Redesigning a nanobody against a Priestia DUF1878 protein

The target was a DUF1878 domain-containing protein from the bacterium Priestia, and the sequence used may represent one domain of it.

Target sequence: MDEQLLKRLDLIEYRQELLFRNDNFSRFIFQNNITRQQEEEIKELLESLAERLENNVLISKNSYETKFYEICPQSKYLYHDAENIIKSLCEDGQYIEVFIALYGGDSLKHKDYIDKLIKNNAVI

The binder was a nanobody, a single antibody domain with three binding loops, CDR1, CDR2 and CDR3, on a supporting framework.

Starting nanobody: EVQLQASGGGLVQAGGSLRLSCAASRSIARFLSLGWYRQAPGKQRELVASILINGIINYPDSVKGRFAISRDNAENTVYLQMNSLKPEDTAVYYCNTRRNKNLEFWGQGTQVTVSS

Structure prediction before any mutation:
Amino acid sequence: MDEQLLKRLDLIEYRQELLFRNDNFSRFIFQNNITRQQEEEIKELLESLAERLENNVLISKNSYETKFYEICPQSKYLYHDAENIIKSLCEDGQYIEVFIALYGGDSLKHKDYIDKLIKNNAVI
Amino acid sequence: EVQLQASGGGLVQAGGSLRLSCAASRSIARFLSLGWYRQAPGKQRELVASILINGIINYPDSVKGRFAISRDNAENTVYLQMNSLKPEDTAVYYCNTRRNKNLEFWGQGTQVTVSS
């Protein structure tokens, strides 16, 4: 079985897994044709940012977005994908503190969204 | 993992004041909420004060105007200033931090006893 056929089968299987998971992040991955490897790298990037916040190390929007588009070059033509993928995780209660740290400095743009996230996740 | 150490409790007469401290082993700047809870014997644990990451502070009516929560991000410490204490404020006081709706951390309690 040639290498390209194996890669295509893995992609098809992965997209079936995404449909079965059916959370906001999986739907974003599916809709944007993000691969299994790219998902893994994105998750590693976000986890590293969360760890930096835990240790009081500065994180920046520009650095994050640069690394995101290196992982997902297909997203360069779909503006806001770096922002939107974190939002999809935030809708499931994850990485909210990372989103606030990266995007909360522009309080007018994201204020209402952030207030809603905090309200929904700071209390049961 | 975050370790929380609550202190500053004790015995005080009604009308008196106490200041509780909660030292965290890690940064508190990015938690969604920081808070103080209390539990009297035979009662459910109840919120006493909270600070949300967006700066909103909440108090139940039973302590509003008497208690003040604050934080010092440089010292990773949360405070509860308790004024005009009443016997019904007698309880074990716990500090709490919440990363998200499913992940929270609790400190050991500190006893506050208010004599009449």

Residues were numbered sequentially along each chain, without an antibody numbering scheme. The site drew on three mostly helical stretches of the target, spanning E47 to N56, E91 to I100, and D115 to I124. It mixed acidic side chains with hydrophobic ones and included several loop residues. All structures and outcomes were computed rather than measured, so every statement about binding is a prediction from a modeled interface.

In the starting nanobody's CDR1, R26 rested against target E54, S27 hydrogen-bonded to target N56, R30 lay against target L53 and E97, and L32 met target I96 and N121. In CDR2, L52, I53 and N54 gathered around target I118, with I53 also touching target I100 and N54 hydrogen-bonding to target D115. In CDR3, R98 touched target A122, R99 formed a salt bridge with target E54, and K101 contacted target N121.

1. S27->D, in CDR1, lowered predicted affinity relative to the starting design. Serine had hydrogen-bonded to target N56, whereas the aspartate variant could not be placed on the target with confidence. A negative charge near target E54 may have been unwelcome, although there were no reliable new contacts to confirm this. Serine was retained.

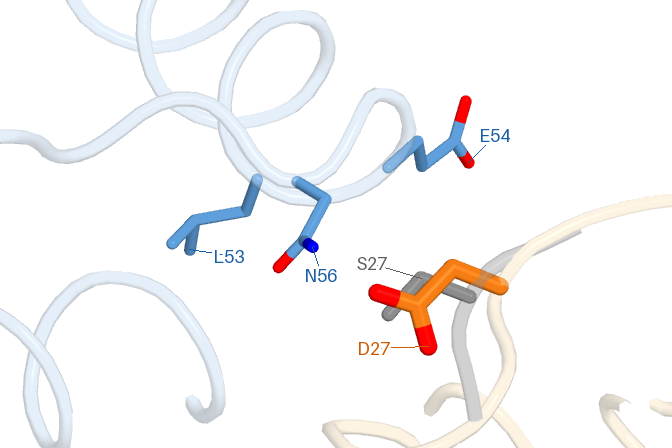
Binder mutation S27->D beside target L53, E54 and N56, with the old side chain in gray, the new one in orange and target residues in blue. Throughout, dashed lines are the polar contacts of just the one model drawn; the discussion ignores those that don't recur across predictions.

2. K101->R, in CDR3, raised predicted affinity. Lysine had rested on target N121 and shared a backbone-to-backbone hydrogen bond with it. Arginine still touched and hydrogen-bonded to that residue, but also bonded to the backbone of target E91 and lay against target G93, where the two backbones formed another hydrogen bond. Its broad guanidinium group offers several hydrogen-bond donors, which probably helped it link two stretches of the site. This variant became the best design so far.

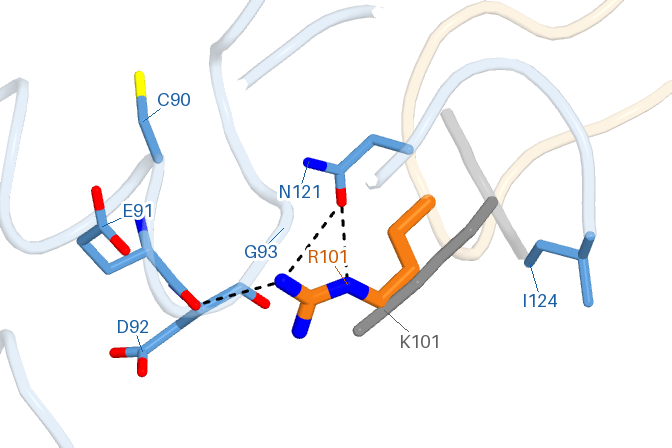
Binder mutation K101->R with target E91, D92, G93 and N121.

3. With L32->F, in CDR1, predicted affinity was much lower. Leucine had nestled against target I96, N121 and A122, and the phenylalanine variant had no dependable modeled placement. Both side chains are hydrophobic, so the larger, rigid ring may simply have been the wrong shape for the space. Leucine stayed.

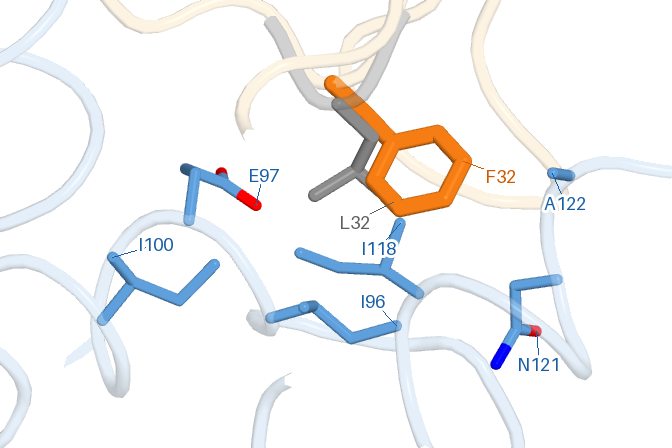
Binder mutation L32->F among target I96, I100, N121 and A122.

4. L32->A also gave much lower predicted affinity and was discarded. The model found no convincing arrangement for this complex. Alanine's single methyl group presumably could not span the space that leucine had filled between target I96, N121 and A122. Together with the preceding trial, this suggested a narrow tolerance for size.

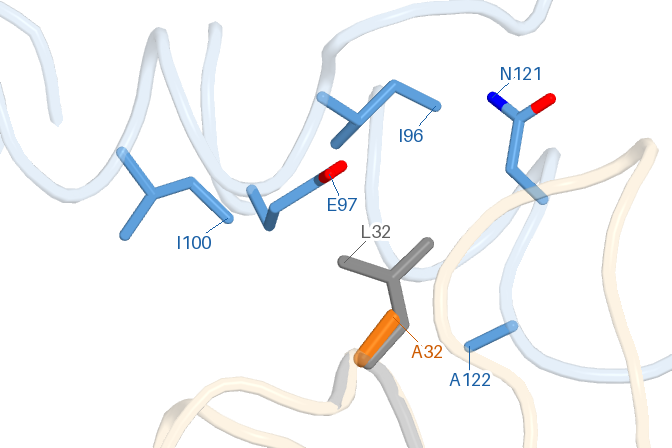
Binder mutation L32->A, laid onto the earlier design's pose, with target I96, N121 and A122.

5. The combination A29->K/L34->M/R101->K lowered predicted affinity. In CDR1, A29 had made no lasting contact and lysine only grazed target L53, N56 and E97, while position 34 had no steady partner before or after. In CDR3, the return to lysine gave up the bonds to target E91 and G93, leaving only the contacts with target N121. Trial 2 made that reversal a likely contributor, but the effects of the other two mutations could not be separated. None was kept.

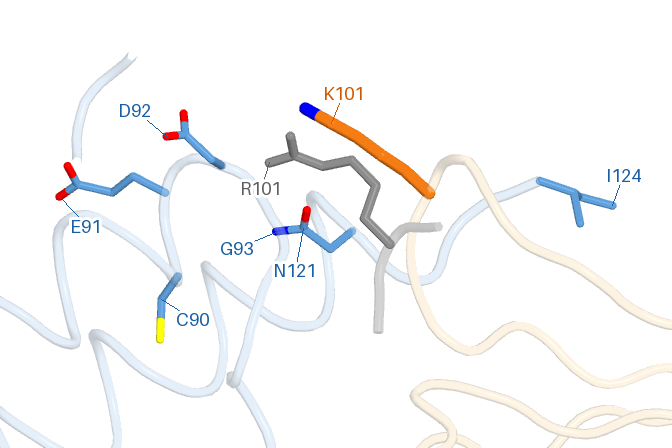
Binder mutation R101->K with target E91, D92, G93 and N121.

6. Predicted affinity was higher with R30->S, in CDR1. Serine touched target L53, as arginine had, and the new contacts appeared nearby: binder R26 hydrogen-bonded to target N55, and the backbone of binder S27 bonded to that of target E54. The smaller residue may have let the loop settle more closely against the target, an example of how a mutation can act through its neighbors. S30 was carried forward alongside R101.

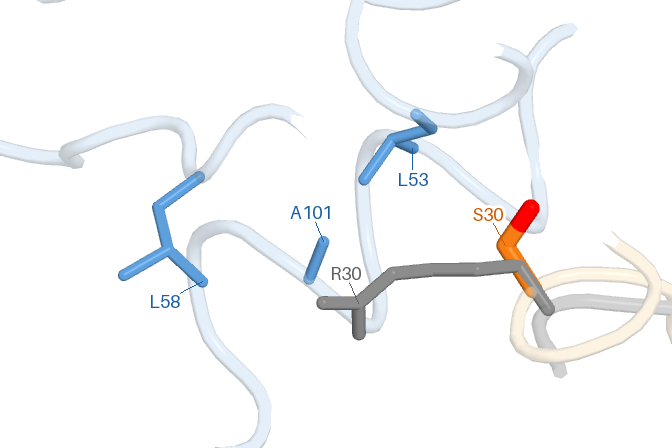
Binder mutation R30->S near target L53, L58 and A101.

7. L32->Q left predicted affinity far lower than that of the best design so far. Leucine's packing against target I96, N121 and A122 gave way to a complex too uncertain to interpret. Glutamine is roughly comparable in size but ends in a polar amide, which is costly to bury without hydrogen-bond partners. The position therefore seemed to need hydrophobic character as well as suitable bulk, and leucine remained.

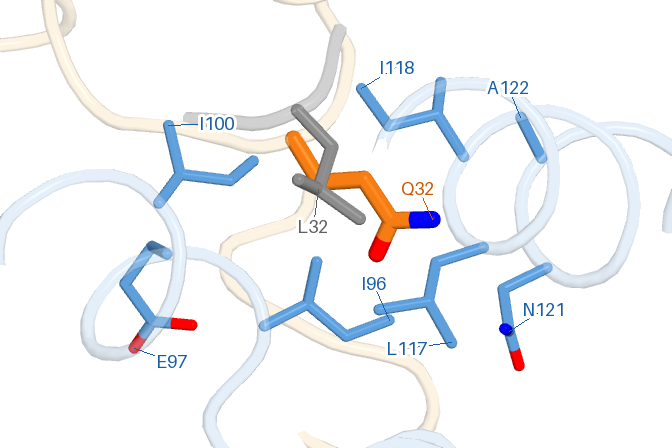
Binder mutation L32->Q among target I96, I118, N121 and A122.

8. For L32->M, predicted affinity was again much lower. Methionine reached the same three target residues as leucine, but contacts shifted elsewhere. Both hydrogen bonds gained in trial 6 disappeared, and binder S30 traded target L53 for target E97, while binder N100 and R101 gained contacts with target N121. An unbranched, flexible side chain may have seated CDR1 differently, which would mean that leucine's shape mattered beyond its hydrophobicity. The mutation was dropped.

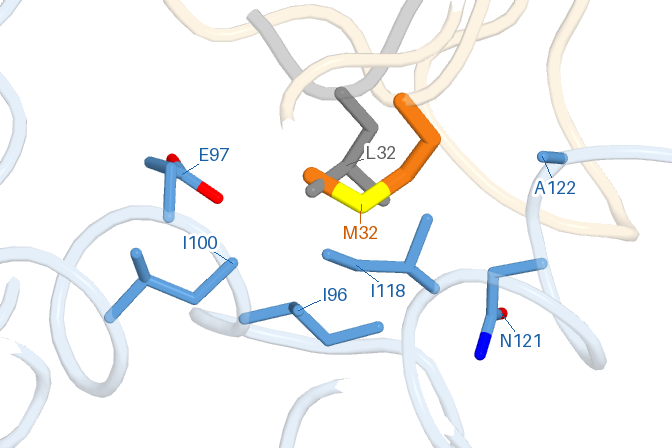
Binder mutation L32->M among target I96, E97, N121 and A122.

9. R26->D/S30->E/L32->M, all in CDR1, lowered predicted affinity sharply. Binder R26 had formed salt bridges with target E51 and E54 and a hydrogen bond with target N55, S30 had touched target L53, and L32 had held its usual three partners. The variant yielded no trustworthy pose for comparison. Two new carboxylates near an acidic surface could have been repelled, but L32->M alone had already caused a large loss, so their share was unknown. The set was discarded.

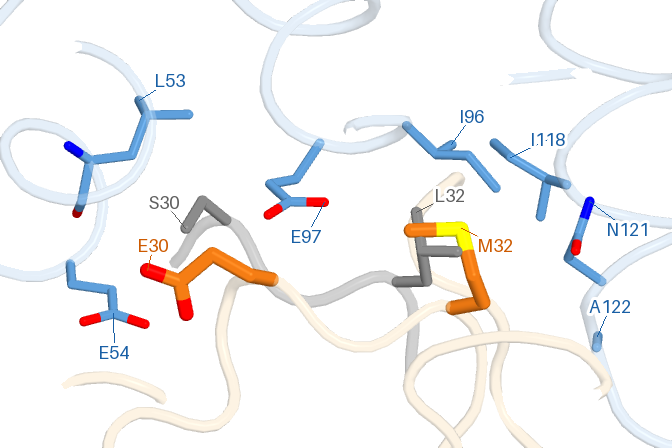
Binder mutations L32->M and S30->E with target L53, E54, I96, E97 and N121.

10. R26->K left predicted affinity about the same. Lysine still lay against target E54 but lacked arginine's salt bridges to target E51 and E54 and its hydrogen bond to target N55. Those bonds apparently added little net benefit, perhaps because water competes well for such polar partners and lysine preserved the positive charge. The best design so far kept its arginine.

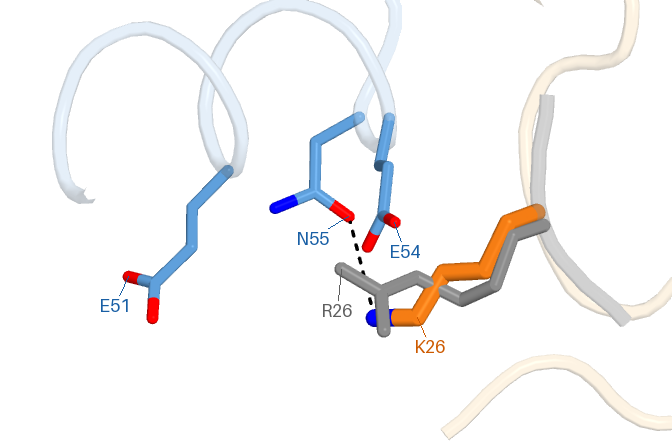
Binder mutation R26->K beside target E51, E54 and N55.

11. R99->L, in CDR3, resulted in lower predicted affinity. Arginine had lain against target E54 and E97 and formed salt bridges with both, whereas leucine merely touched the latter. Elsewhere, binder R26 lost its bond to target N55, S30 shifted from target L53 to target E97, and R101 picked up a contact with target D92. A positive charge between two glutamates probably supplied an attraction that a hydrocarbon could not replace. R99 was retained.

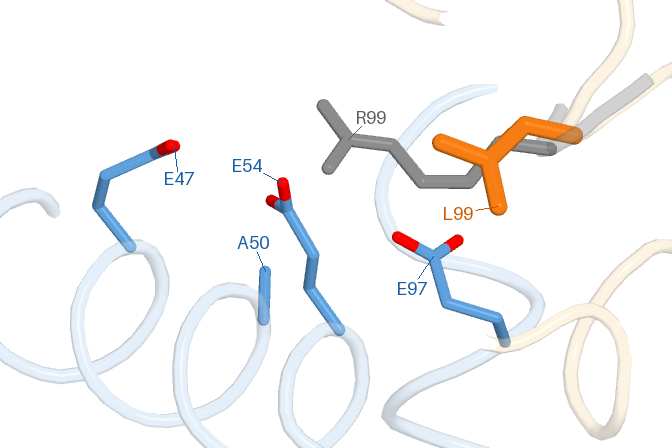
Binder mutation R99->L with target E47, A50, E54 and E97.

12. Predicted affinity was far lower after A29->K/S30->R/N54->D. Binder position 29 only brushed target N56 with either side chain, and position 30 exchanged its packing on target L53 for a glancing contact with target E97. In CDR2, position 54 still touched target I118, but aspartate put a negative charge close to target D115. That repulsion and the reversal of trial 6 were both plausible causes, though this trial could not apportion them. All three mutations were set aside.

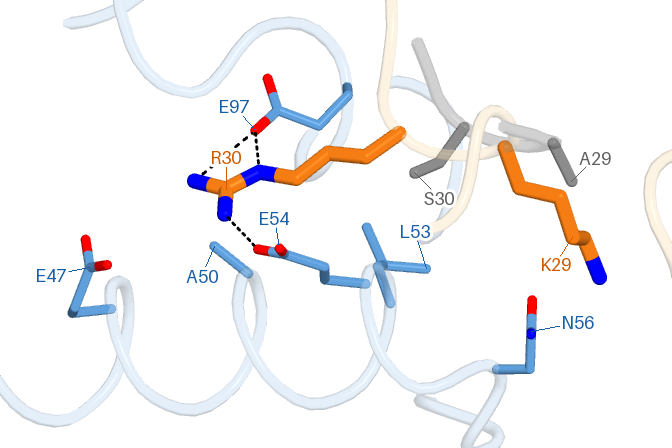
Binder mutations S30->R and A29->K with target L53, E54, N56 and E97.

13. R26->K/A29->K/L52->T produced higher predicted affinity. The mutated residues' own contacts did not explain it: K26 gave up arginine's polar bonds and only rested on target E54, K29 grazed target N56 as alanine had, and T52 in CDR2 touched target I118 as leucine had. In CDR3, however, binder N100 gained hydrogen bonds to target E97 and to the backbone of target Y95 and I96. A small change in how the nanobody sat may have allowed this network, but no single mutation could be credited. All three joined the best design so far.

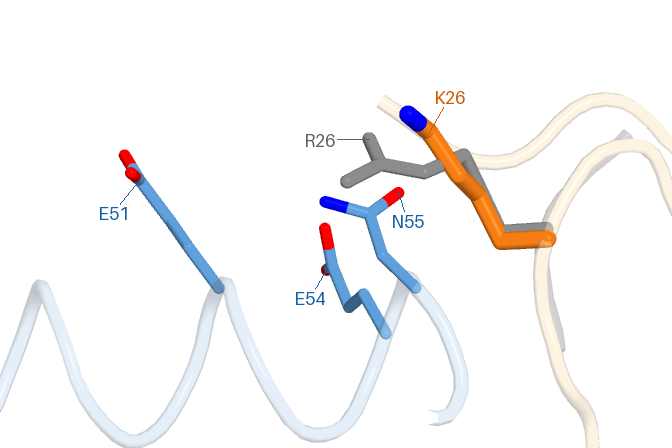
Binder mutation R26->K near target E51, E54 and N55.

14. S30->W/S33->M/R101->L made predicted affinity much lower. In CDR1, tryptophan kept the contact with target L53 and added target I100 and A101, while methionine touched target A122 as serine had. In CDR3, leucine lost all of arginine's hydrogen bonds and only skimmed target G93 and N121. Neighboring binder N100 also lost its contact with target Q94 and its bonds to the backbone of target Y95 and I96. These losses may have outweighed any benefit of the extra packing, although the three effects were not separated. The combination was rejected.

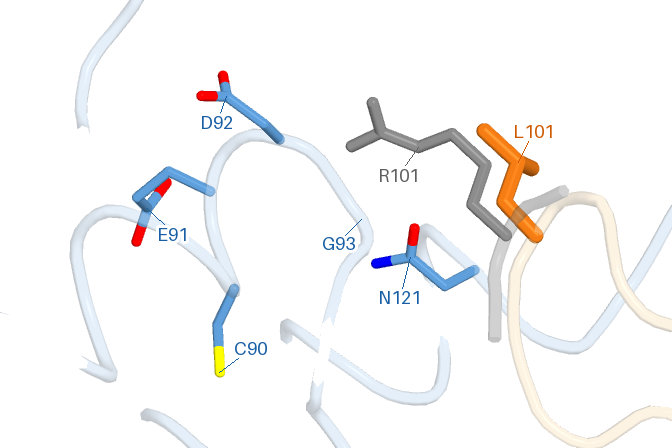
Binder mutation R101->L with target E91, D92, G93 and N121.

15. With S27->F, predicted affinity was essentially unchanged. Both residues lay against target E54 and N56 and made the same backbone-to-backbone hydrogen bond with target E54, although binder R99 lost its salt bridge to target E97 in the variant. A bond made by the main chain can survive a very different side chain, which probably explained the tolerance. It also suggested that aspartate's problem in trial 1 had been charge rather than size. Serine stayed.

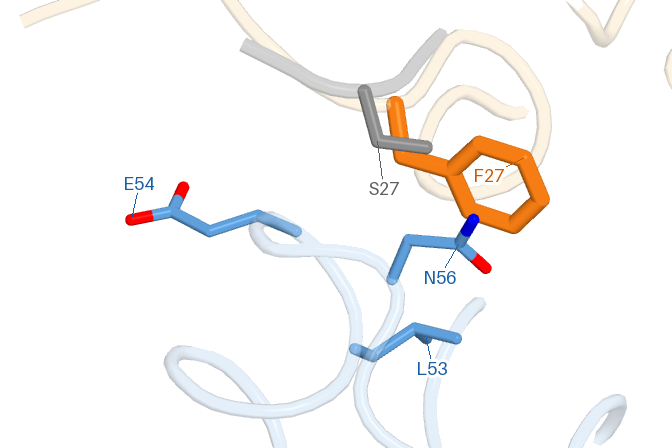
Binder mutation S27->F beside target L53, E54 and N56.

16. R101->S lowered predicted affinity greatly. Serine hydrogen-bonded to the backbone of target G93 and touched target N121, but lacked arginine's hydrogen bonds to target E91 and N121. As in trial 14, binder N100 lost its hold on target Q94, Y95 and I96. Here a single mutation was responsible, suggesting that the long arginine both made its own bonds and helped position its neighbor. R101 was kept.

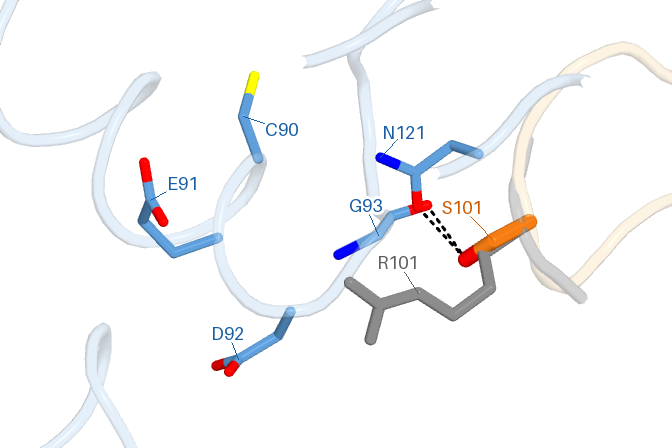
Binder mutation R101->S with target E91, D92, G93 and N121.

17. L32->N led to far lower predicted affinity and was not adopted. Where leucine had fitted against target I96, N121 and A122, the variant offered no reliable geometry. Asparagine branches at the same point as leucine but is polar, so a similar outline was apparently insufficient without a hydrophobic surface.

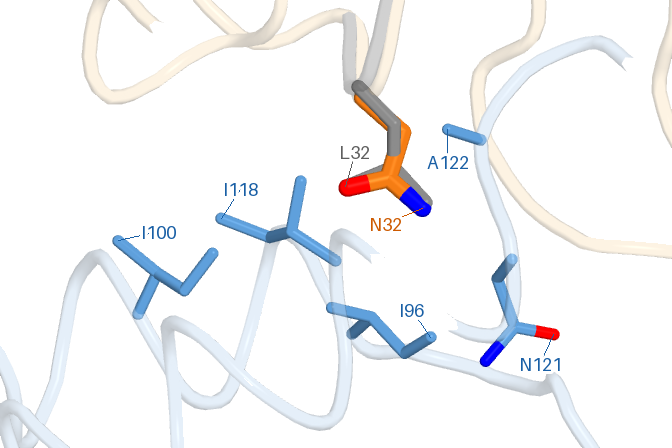
Binder mutation L32->N among target I96, I100, N121 and A122.

18. F31->Y, in CDR1, raised predicted affinity. Phenylalanine had made no consistent target contact, whereas tyrosine lay against target E54 and hydrogen-bonded to it. Binder K26 also gained a salt bridge to that glutamate and K29 a hydrogen bond to target N56, while R99 stopped packing against target E54 but kept its salt bridge. The added hydroxyl probably gave the ring a way to engage the carboxylate with little change in shape. Y31 was carried forward.

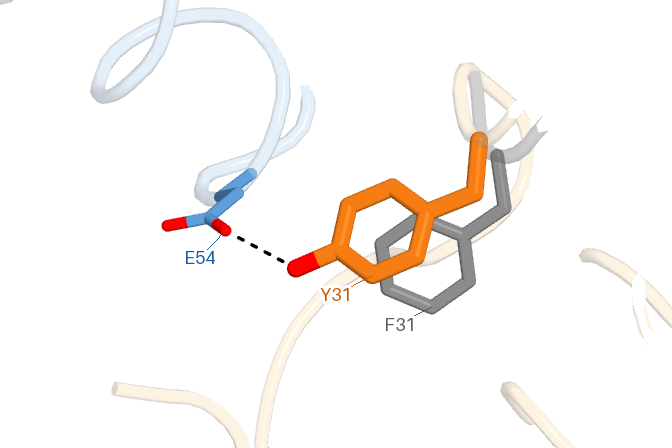
Binder mutation F31->Y beside target E54.

19. Predicted affinity was much lower with N100->L, in CDR3. Asparagine had touched target Q94 and hydrogen-bonded to target E97 and the backbone of target Y95 and I96. The leucine variant could not be positioned reliably. Leucine's side chain cannot form hydrogen bonds, so the loss of that network was the likely cause. This mirrored trial 17, since neither of these similarly shaped residues could stand in for the other. N100 was retained.

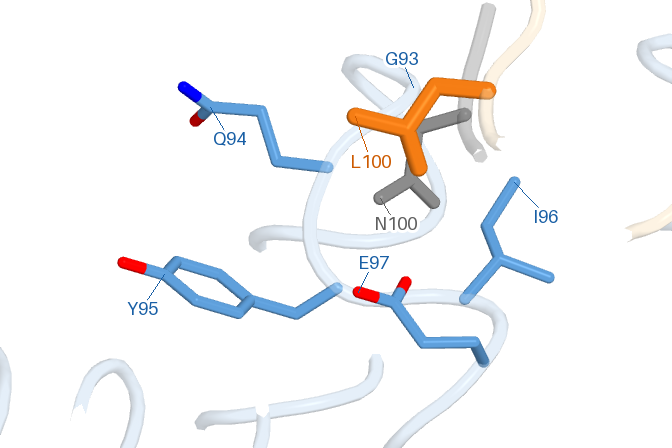
Binder mutation N100->L with target Q94, Y95, I96 and E97.

The best design overall came from trial 18. It differed from the start by R26->K/A29->K/R30->S/F31->Y/L52->T/K101->R, its predicted affinity was much higher, and its interface was modeled with confidence.

Final nanobody: EVQLQASGGGLVQAGGSLRLSCAASKSIKSYLSLGWYRQAPGKQRELVASITINGIINYPDSVKGRFAISRDNAENTVYLQMNSLKPEDTAVYYCNTRRNRNLEFWGQGTQVTVSS

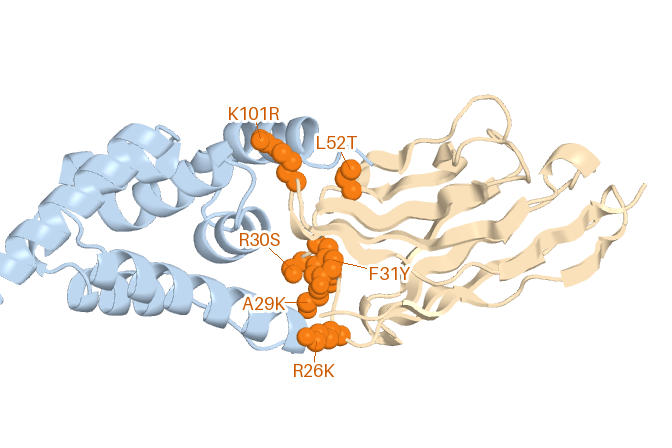
The whole final complex, with the target in pale blue, the binder in pale orange and the side chains that differ from the start as orange spheres.

Against this target, the predictions favored a closely fitted hydrophobic contact in CDR1 and a polar network in CDR3. Binder position 32 needed leucine against target I96, N121 and A122, since larger, smaller, unbranched and polar replacements all fared much worse. In CDR3, the preference was for arginine at 99 to pair with target E47, E54 and E97, asparagine at 100 to bond to the target backbone at Y95 and I96, and arginine at 101 to link target G93 and N121.

Around these binder positions, the predictions favored serine over arginine at 30 and a hydrogen-bonding tyrosine at 31. Position 26 accepted either arginine or lysine, and position 27 either serine or phenylalanine, while K29 and T52 were beneficial only as part of a group and were never tested alone. CDR2 covered target I118, and framework residues Y37 and L47 met target I124, though the value of those contacts was not isolated. The predictions argued against replacing binder L32 or stripping the polar groups from positions 99 to 101. With less certainty, they also argued against placing acidic side chains near target E54 or D115.